# A minibinder on the loops and helices of a DUF1273 protein

The target was a bacterial DUF1273 domain-containing protein, possibly a single domain of a longer chain. Its binding site combined glycine-containing loops with neighbouring helices that presented aromatic and basic side chains.

Target sequence: MRNETCCFTGHRQIPPGERAEIASRLERVISDLYQRGIRYYGAGGALGFDALAARTVIRLRENCPGMKLILVLPCLTQTRGWRPEDIAEYERIKAQADKVVYTAQQYTPGCMHRRNRHLVDNSGVCVCYLTRNSGGTAYTVNYAKKQGVNVFNIAENIKL

Starting minibinder, 82 residues: MRLELLLAYPEDFDASDADVHVALLFRVDGEDWFFFANLRRLRIVSVARADDTSPRRFTRRGRRVARRYRRRVLRVLRRLRR

In silico complex, binder last:
Amino acid sequence: MRNETCCFTGHRQIPPGERAEIASRLERVISDLYQRGIRYYGAGGALGFDALAARTVIRLRENCPGMKLILVLPCLTQTRGWRPEDIAEYERIKAQADKVVYTAQQYTPGCMHRRNRHLVDNSGVCVCYLTRNSGGTAYTVNYAKKQGVNVFNIAENIKL
Amino acid sequence: MRLELLLAYPEDFDASDADVHVALLFRVDGEDWFFFANLRRLRIVSVARADDTSPRRFTRRGRRVARRYRRRVLRVLRRLRR
Repeated sequence: MRNETCCFTGHRQIPPGERAEIASRLERVISDLYQRGIRYYGAGGALGFDALAARTVIRLRENCPGMKLILVLPCLTQTRGWRPEDIAEYERIKAQADKVVYTAQQYTPGCMHRRNRHLVDNSGVCVCYLTRNSGGTAYTVNYAKKQGVNVFNIAENIKL
Repeated sequence: MRLELLLAYPEDFDASDADVHVALLFRVDGEDWFFFANLRRLRIVSVARADDTSPRRFTRRGRRVARRYRRRVLRVLRRLRR
């Protein structure tokens, strides 16, 4: 299962000027992973890269038999305080996921960290959007490398 | 015995409400520990080993680590708030 599973981790902000290039790279990477036998694609439900990755899997699976989107969510109230349009997008993605996993019911400090570990622990490859060695994305990427998970940083060589 | 800050970042989840939380990853005696704190109030709200799966805010060992390093961790928080 791990050897057929990809997880996503990335920053919550994607500069508008980079978005088209990142989306194009992500589609190519996911398509390549699919051709290599990766079938399960795990995303965390956060804004930014998580949402872009989830939407890309949803679109690609229409023509990729066996491709599955697994949402691994930190708690039931992840969208507290989000703008209505972002909540609507989150709910649309969740409704289209092949499986939804909650790693906790209630928010507690650290639930995002525990969700991120769950994604990596169940994956053989990690596709990330990491532009700075900071934040929860940096922790998750470093954790993945330590666990021997293959990490592909889609942000590599992006110039504005 | 060493307390070394490895990473510090805002935990954006729920940060839009009344409290701003930050995640502080420290190396403590060869082990990695998360301290989750309210930056605005300068309060440590949770301490756990980075490999701990428990949803508890404080484990028994985490309470001891929190008490032992509280002053040093709060000093780090004050710098981050600046």

All structures and binding effects described here came from computation, not from experiment. Each design was made from the incumbent, the best design so far, and its swaps were carried forward only if computed binding went up.

## The binder's first strand and adjoining loop

The first design changed binder Tyr9 to His and Phe13 to His. Tyr9 had rested on target Gly135 and Gly136, and Phe13 on target Cys75, Gln78, Tyr107, Cys111 and Met112. Computed binding stayed about level, so the starting design remained the incumbent. His9 still covered the glycines, while His13 hydrogen-bonded to target Thr77 and lay against Arg80 and Tyr107. Polar contacts may have offset the lost packing.

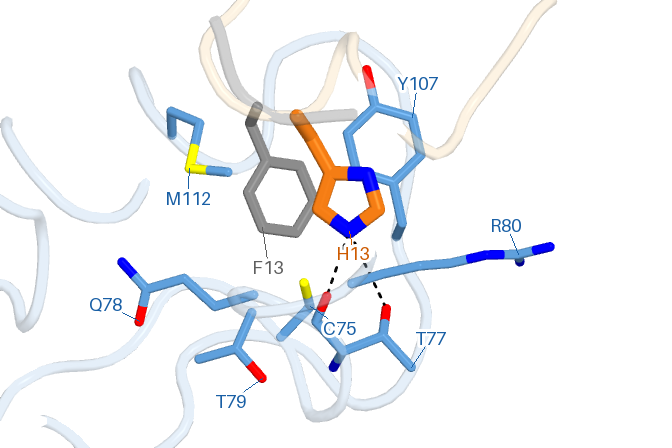
Phe13 to His, with the old side chain in gray, the new one in orange and target residues, including Thr77, Arg80 and Tyr107, in blue. These views use one predicted model apiece and draw its polar contacts as dashes; some don't hold up in repeat predictions, and the text doesn't count them.

Next came Phe13 to Pro alone, which removed the same ring from the patch around target Tyr107 and Met112. Computed binding went up, and this design became the incumbent. Pro13 lay against target Arg12, and binder Glu11 gained a hydrogen bond to target Tyr107 and contact with Pro109 and Met112, although binder Arg57 left Pro109. Proline restricts the backbone and may have favored a loop shape that brought Glu11 into the interface.

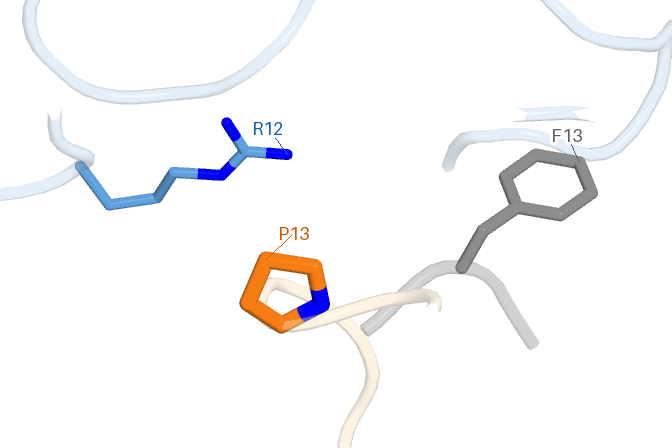
Phe13 to Pro beside target Arg12, with the old binder laid onto the new pose.

Asp14 to Met was paired with Phe36 to Leu. Binder Asp14 had formed a salt bridge with target Arg12 and touched Leu47 and Trp82; Phe36, on the binder's third strand, had covered target Pro109, Gly110 and His113. Computed binding fell steeply, and the binder could no longer be placed reliably. Losing the charge, the aromatic ring or both could have been responsible.

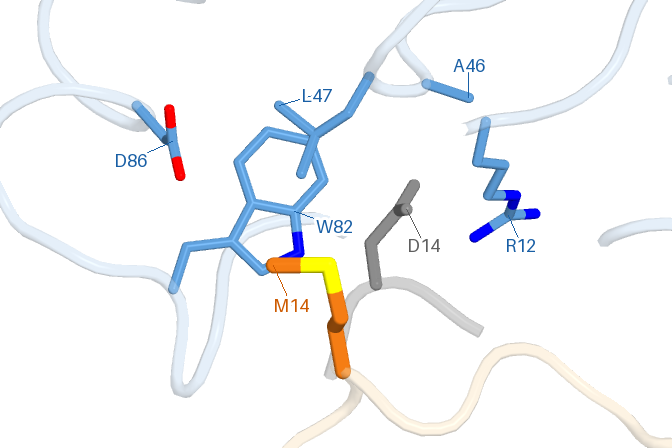
Asp14 to Met, with target Arg12, Leu47 and Trp82.

Another design combined Asp17 to Asn with Arg27 to Gly. Binder Asp17 had made a salt bridge with target Arg80, whereas binder Arg27, on the second strand, had no lasting target contact. There was little change in computed binding, and neither swap was kept. Neither new residue held on to the target, but binder Ser16 gained hydrogen bonding to the backbone of target Gly81, perhaps compensating for the salt bridge.

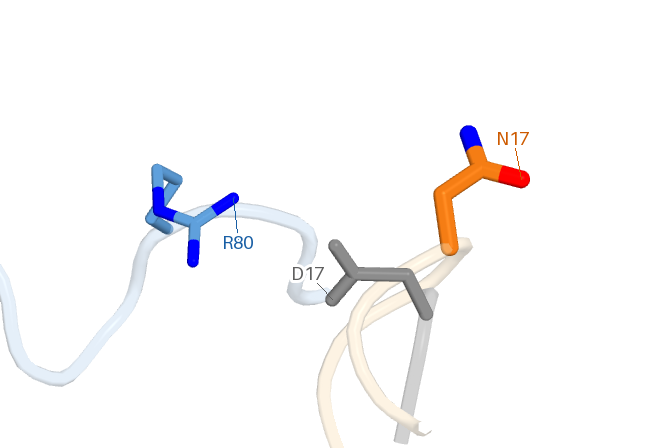
Asp17 to Asn, with target Arg80.

## The binder's strands and the target's Gly135 region

Tyr9 to Phe came together with Asp32 to Tyr. Binder Tyr9 had lain over target Gly135 and Gly136, and Asp32, on the third strand, had grazed target Lys146. Computed binding went down. Phe9 kept the glycine contacts, while Tyr32 found no steady partner. The cost may have come from the missing hydroxyl or from removing a negative charge near the lysine.

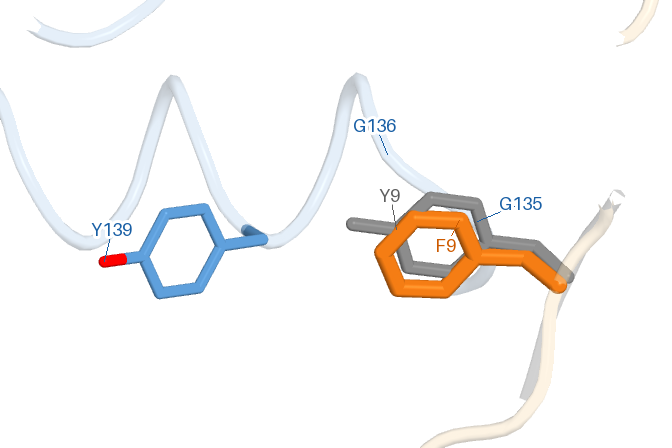
Tyr9 to Phe, with target Gly135, Gly136 and Tyr139.

The single swap Tyr9 to Val replaced the ring over those same glycines with a short, branched side chain. This lowered computed binding. Val9 reached only Gly135; binder Leu7 also moved into contact with it, but binder Glu11 lost target Met112, and binder Ala50 lost its hydrogen bond to target His113. Glycines leave their backbone exposed, and a flat ring probably covered it better, since Tyr, His and Phe all spanned the pair.

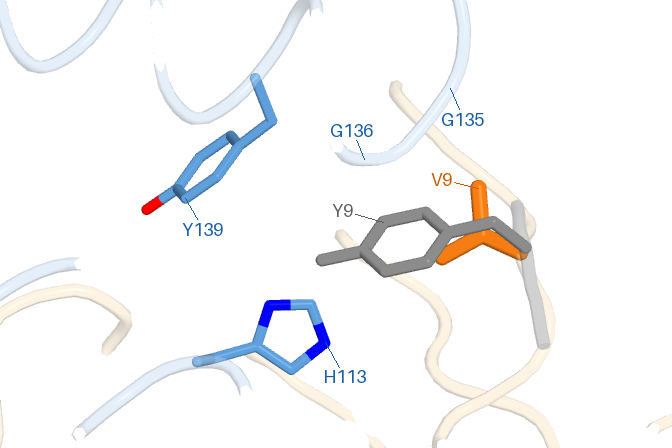
Tyr9 to Val, with target His113, Gly135, Gly136 and Tyr139.

Leu7 to Asp was combined with Ser46 to Ala. Binder Leu7 had leaned on target Ala138 and Tyr139, and Ser46, on the fourth strand, had only brushed target Pro109. Computed binding rose, and both swaps entered the incumbent. Asp7 hydrogen-bonded to target Ser134 and the Gly135 backbone, while Ala46 settled against Pro109. Binder Asp12 also gained a salt bridge with target Arg12, and binder His21 met target Tyr107. A carboxylate suits hydroxyl and backbone donors, and a methyl group suits a proline ring, so either swap could have contributed.

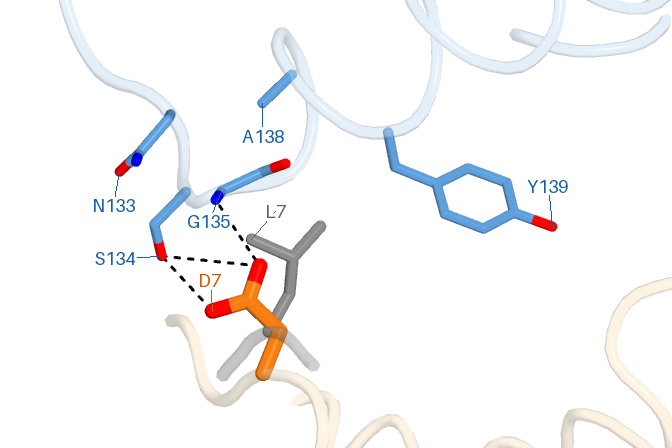
Leu7 to Asp, with target Ser134, Gly135, Ala138 and Tyr139.

## The target's Pro109 loop and adjacent helix

Arg57 to Lys altered a binder loop residue that was by then back against target Pro109. Computed binding held steady, and the incumbent kept its arginine. Lysine made the same contact, which suggested that the hydrocarbon stretch common to both side chains was sufficient.

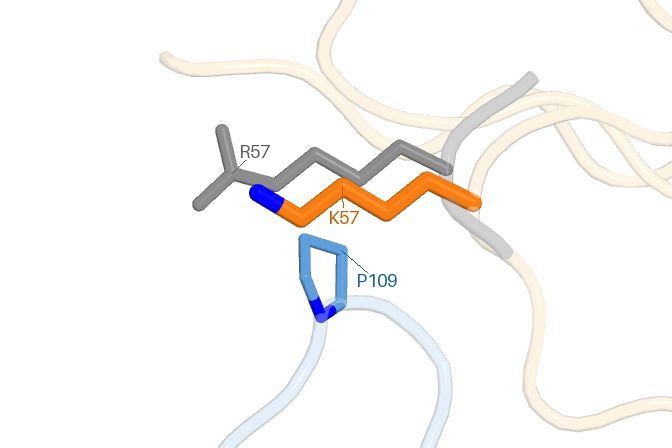
Arg57 to Lys, with target Pro109.

Glu11 to Phe replaced a binder residue that had hydrogen-bonded to target Tyr107 and the Gly110 backbone while touching Pro109 and Met112. Computed binding dropped sharply, and no dependable arrangement of the complex emerged. A phenyl ring cannot replace those hydrogen bonds, and its bulk may also have crowded the target loop.

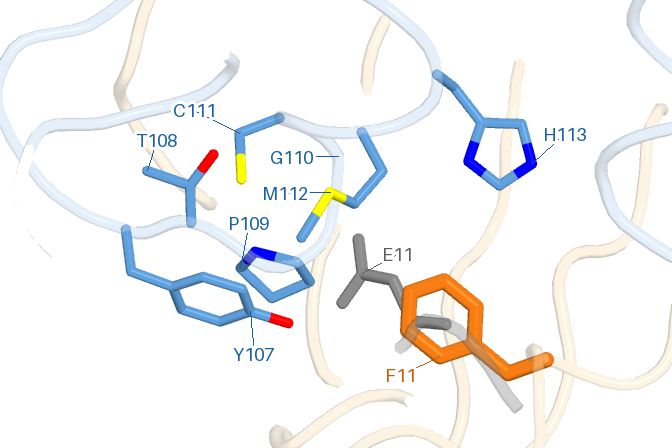
Glu11 to Phe, with target Tyr107, Pro109, Gly110 and Met112.

The following design carried Phe34 to Tyr and Ser54 to Gln. Binder Phe34 had sat against target His113 and Tyr139, and binder Ser54 had just reached target Arg114. The pair brought computed binding down. Tyr34 kept the same partners, and Gln54 grazed target Arg117. Binder residues 9, 11 and 12 gained hydrogen bonds, but binder Glu11, Leu25 and Ala50 lost their respective contacts with target Met112, Tyr139 and His113. The interface seemed to have shifted unfavorably, though neither swap could be singled out.

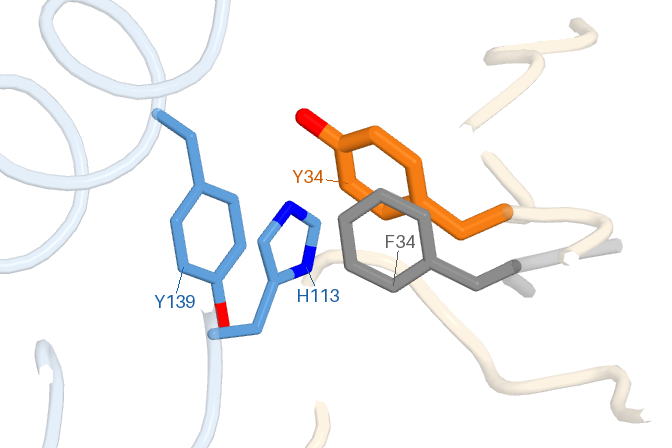
Phe34 to Tyr, with target His113 and Tyr139.

Ala50 to Leu enlarged a binder loop residue that had touched target Tyr139 and hydrogen-bonded through its backbone to target His113. A large fall in computed binding followed. The Leu50 backbone bonded to target Arg117 and Tyr139 instead, and although Leu50 still lay against Tyr139, binder Leu25 no longer did. The larger side chain probably disturbed a close fit around that ring.

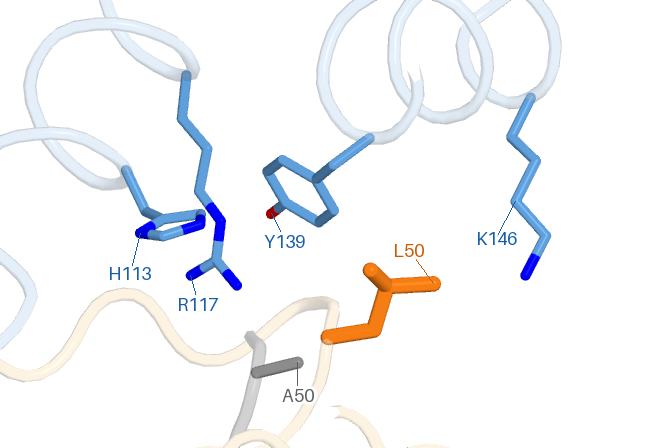
Ala50 to Leu, with target His113, Arg117 and Tyr139.

## The binder's loops

In Pro55 to Ala, the original binder residue had made only glancing contact with target Arg114. Computed binding went down by a wide margin. Ala55 brushed target Thr108, and the backbone of binder Ser54 bonded to Arg114. Elsewhere, binder Asp7 lost its hydrogen bond to target Ser134, and binder Glu11 and Asp12 parted from target Met112. Proline may have mattered more for loop shape than for direct contact.

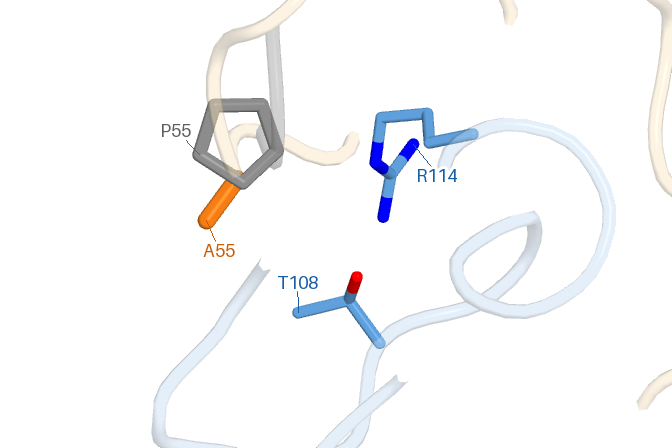
Pro55 to Ala, with target Thr108 and Arg114.

Ser16 to Pro changed a binder residue that had lightly touched target Gly81. Computed binding went up by a wide margin, making this design the incumbent. Pro16 rested more fully on Gly81, and the backbone of binder Asp14 gained a hydrogen bond to target Trp82. Binder Glu11 lost target Met112, Asp12 its salt bridge with target Arg12, and His21 a hydrogen bond to target Tyr107. A stiffer, better-seated loop plausibly outweighed those losses.

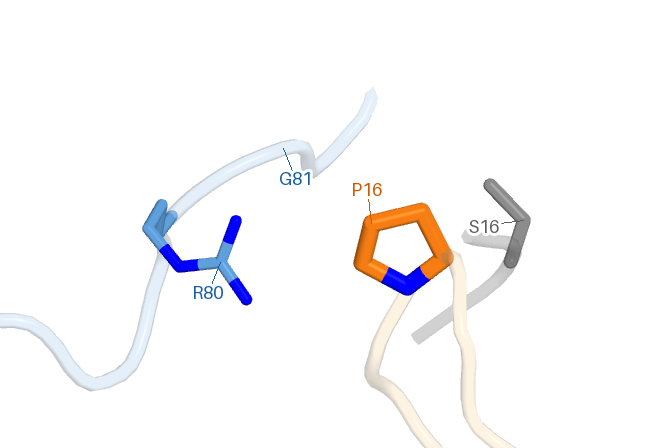
Ser16 to Pro, with target Arg80 and Gly81.

Asp12 to Asn neutralized a binder residue that had been lying against target Met112. This sent computed binding far down. Asn12 only skimmed target Tyr107 and Met112, and the bond from binder Asp14 to target Trp82 disappeared. The contact changes seemed modest for such a loss; the charge may have supported the loop's shape or attracted nearby target arginines.

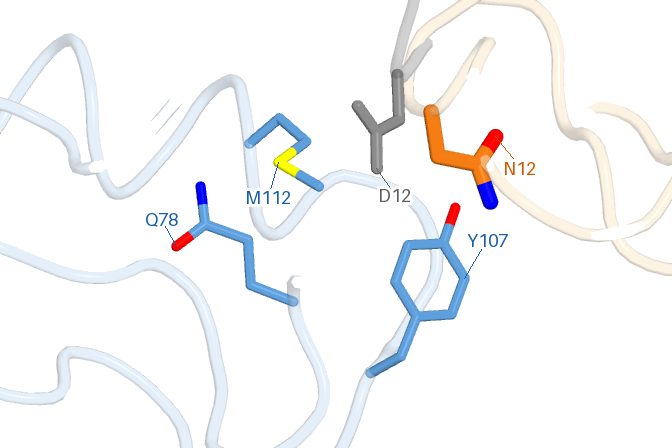
Asp12 to Asn, with target Gln78, Tyr107 and Met112.

Pro55 to Ile put a branched side chain where the binder's proline had grazed target Thr108 and Arg114. Computed binding declined. Ile55 made marginal contact with Arg114, and binder Ala46 lost target Pro109. As with alanine, contact weakened elsewhere, consistent with a structural role for the proline.

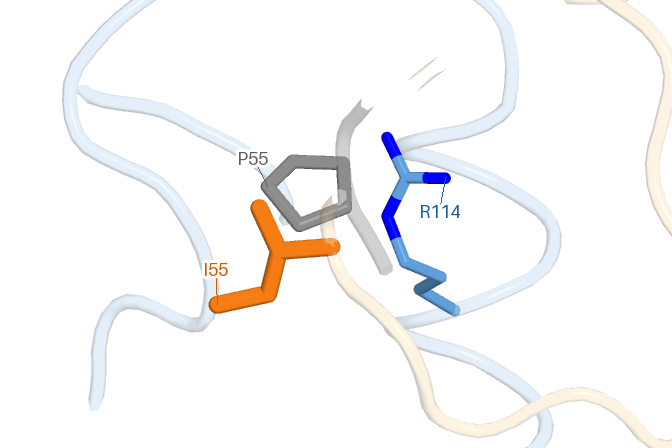
Pro55 to Ile, with target Arg114.

## The whole interface

The best design carried Leu7 to Asp, Phe13 to Pro, Ser16 to Pro and Ser46 to Ala. Its computed binding was far above that of the starting design, and its interface was predicted with confidence.

Final sequence: MRLELLDAYPEDPDAPDADVHVALLFRVDGEDWFFFANLRRLRIVAVARADDTSPRRFTRRGRRVARRYRRRVLRVLRRLRR

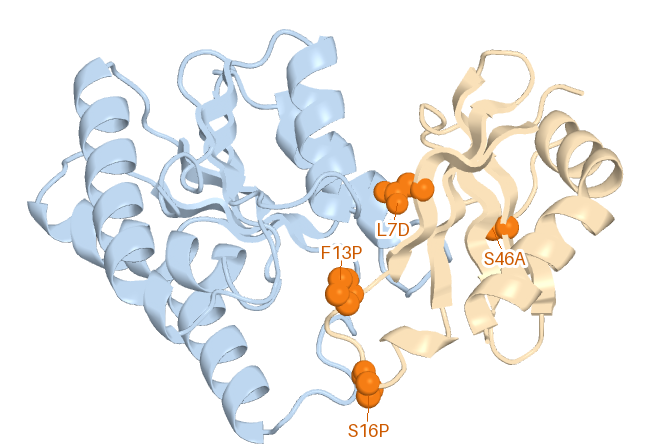
The final complex, with the target in pale blue, the binder in pale orange and the side chains that differ from the start as orange spheres.

The predictions favored an acidic, proline-braced binder loop: Glu11 bonding to target Tyr107 and Gly110, Asp12 beside target Met112, and Pro13 and Pro16 against target Arg12 and Gly81. They also favored a flat ring at binder position 9 over the target's glycines, a small residue at 50 and proline at 55.

With support only from paired swaps, they favored binder Asp14 at target Arg12, Asp7 at target Ser134, Ala46 and Phe36 at target Pro109, and Phe34 against target His113 and Tyr139. Binder position 57 tolerated lysine, and the salt bridge from position 17 appeared dispensable. The changes to avoid, by these predictions, were stripping charge from binder positions 11, 12 and probably 14, removing the ring at 9, adding bulk at 50 and replacing Pro55, however slight its contact looked.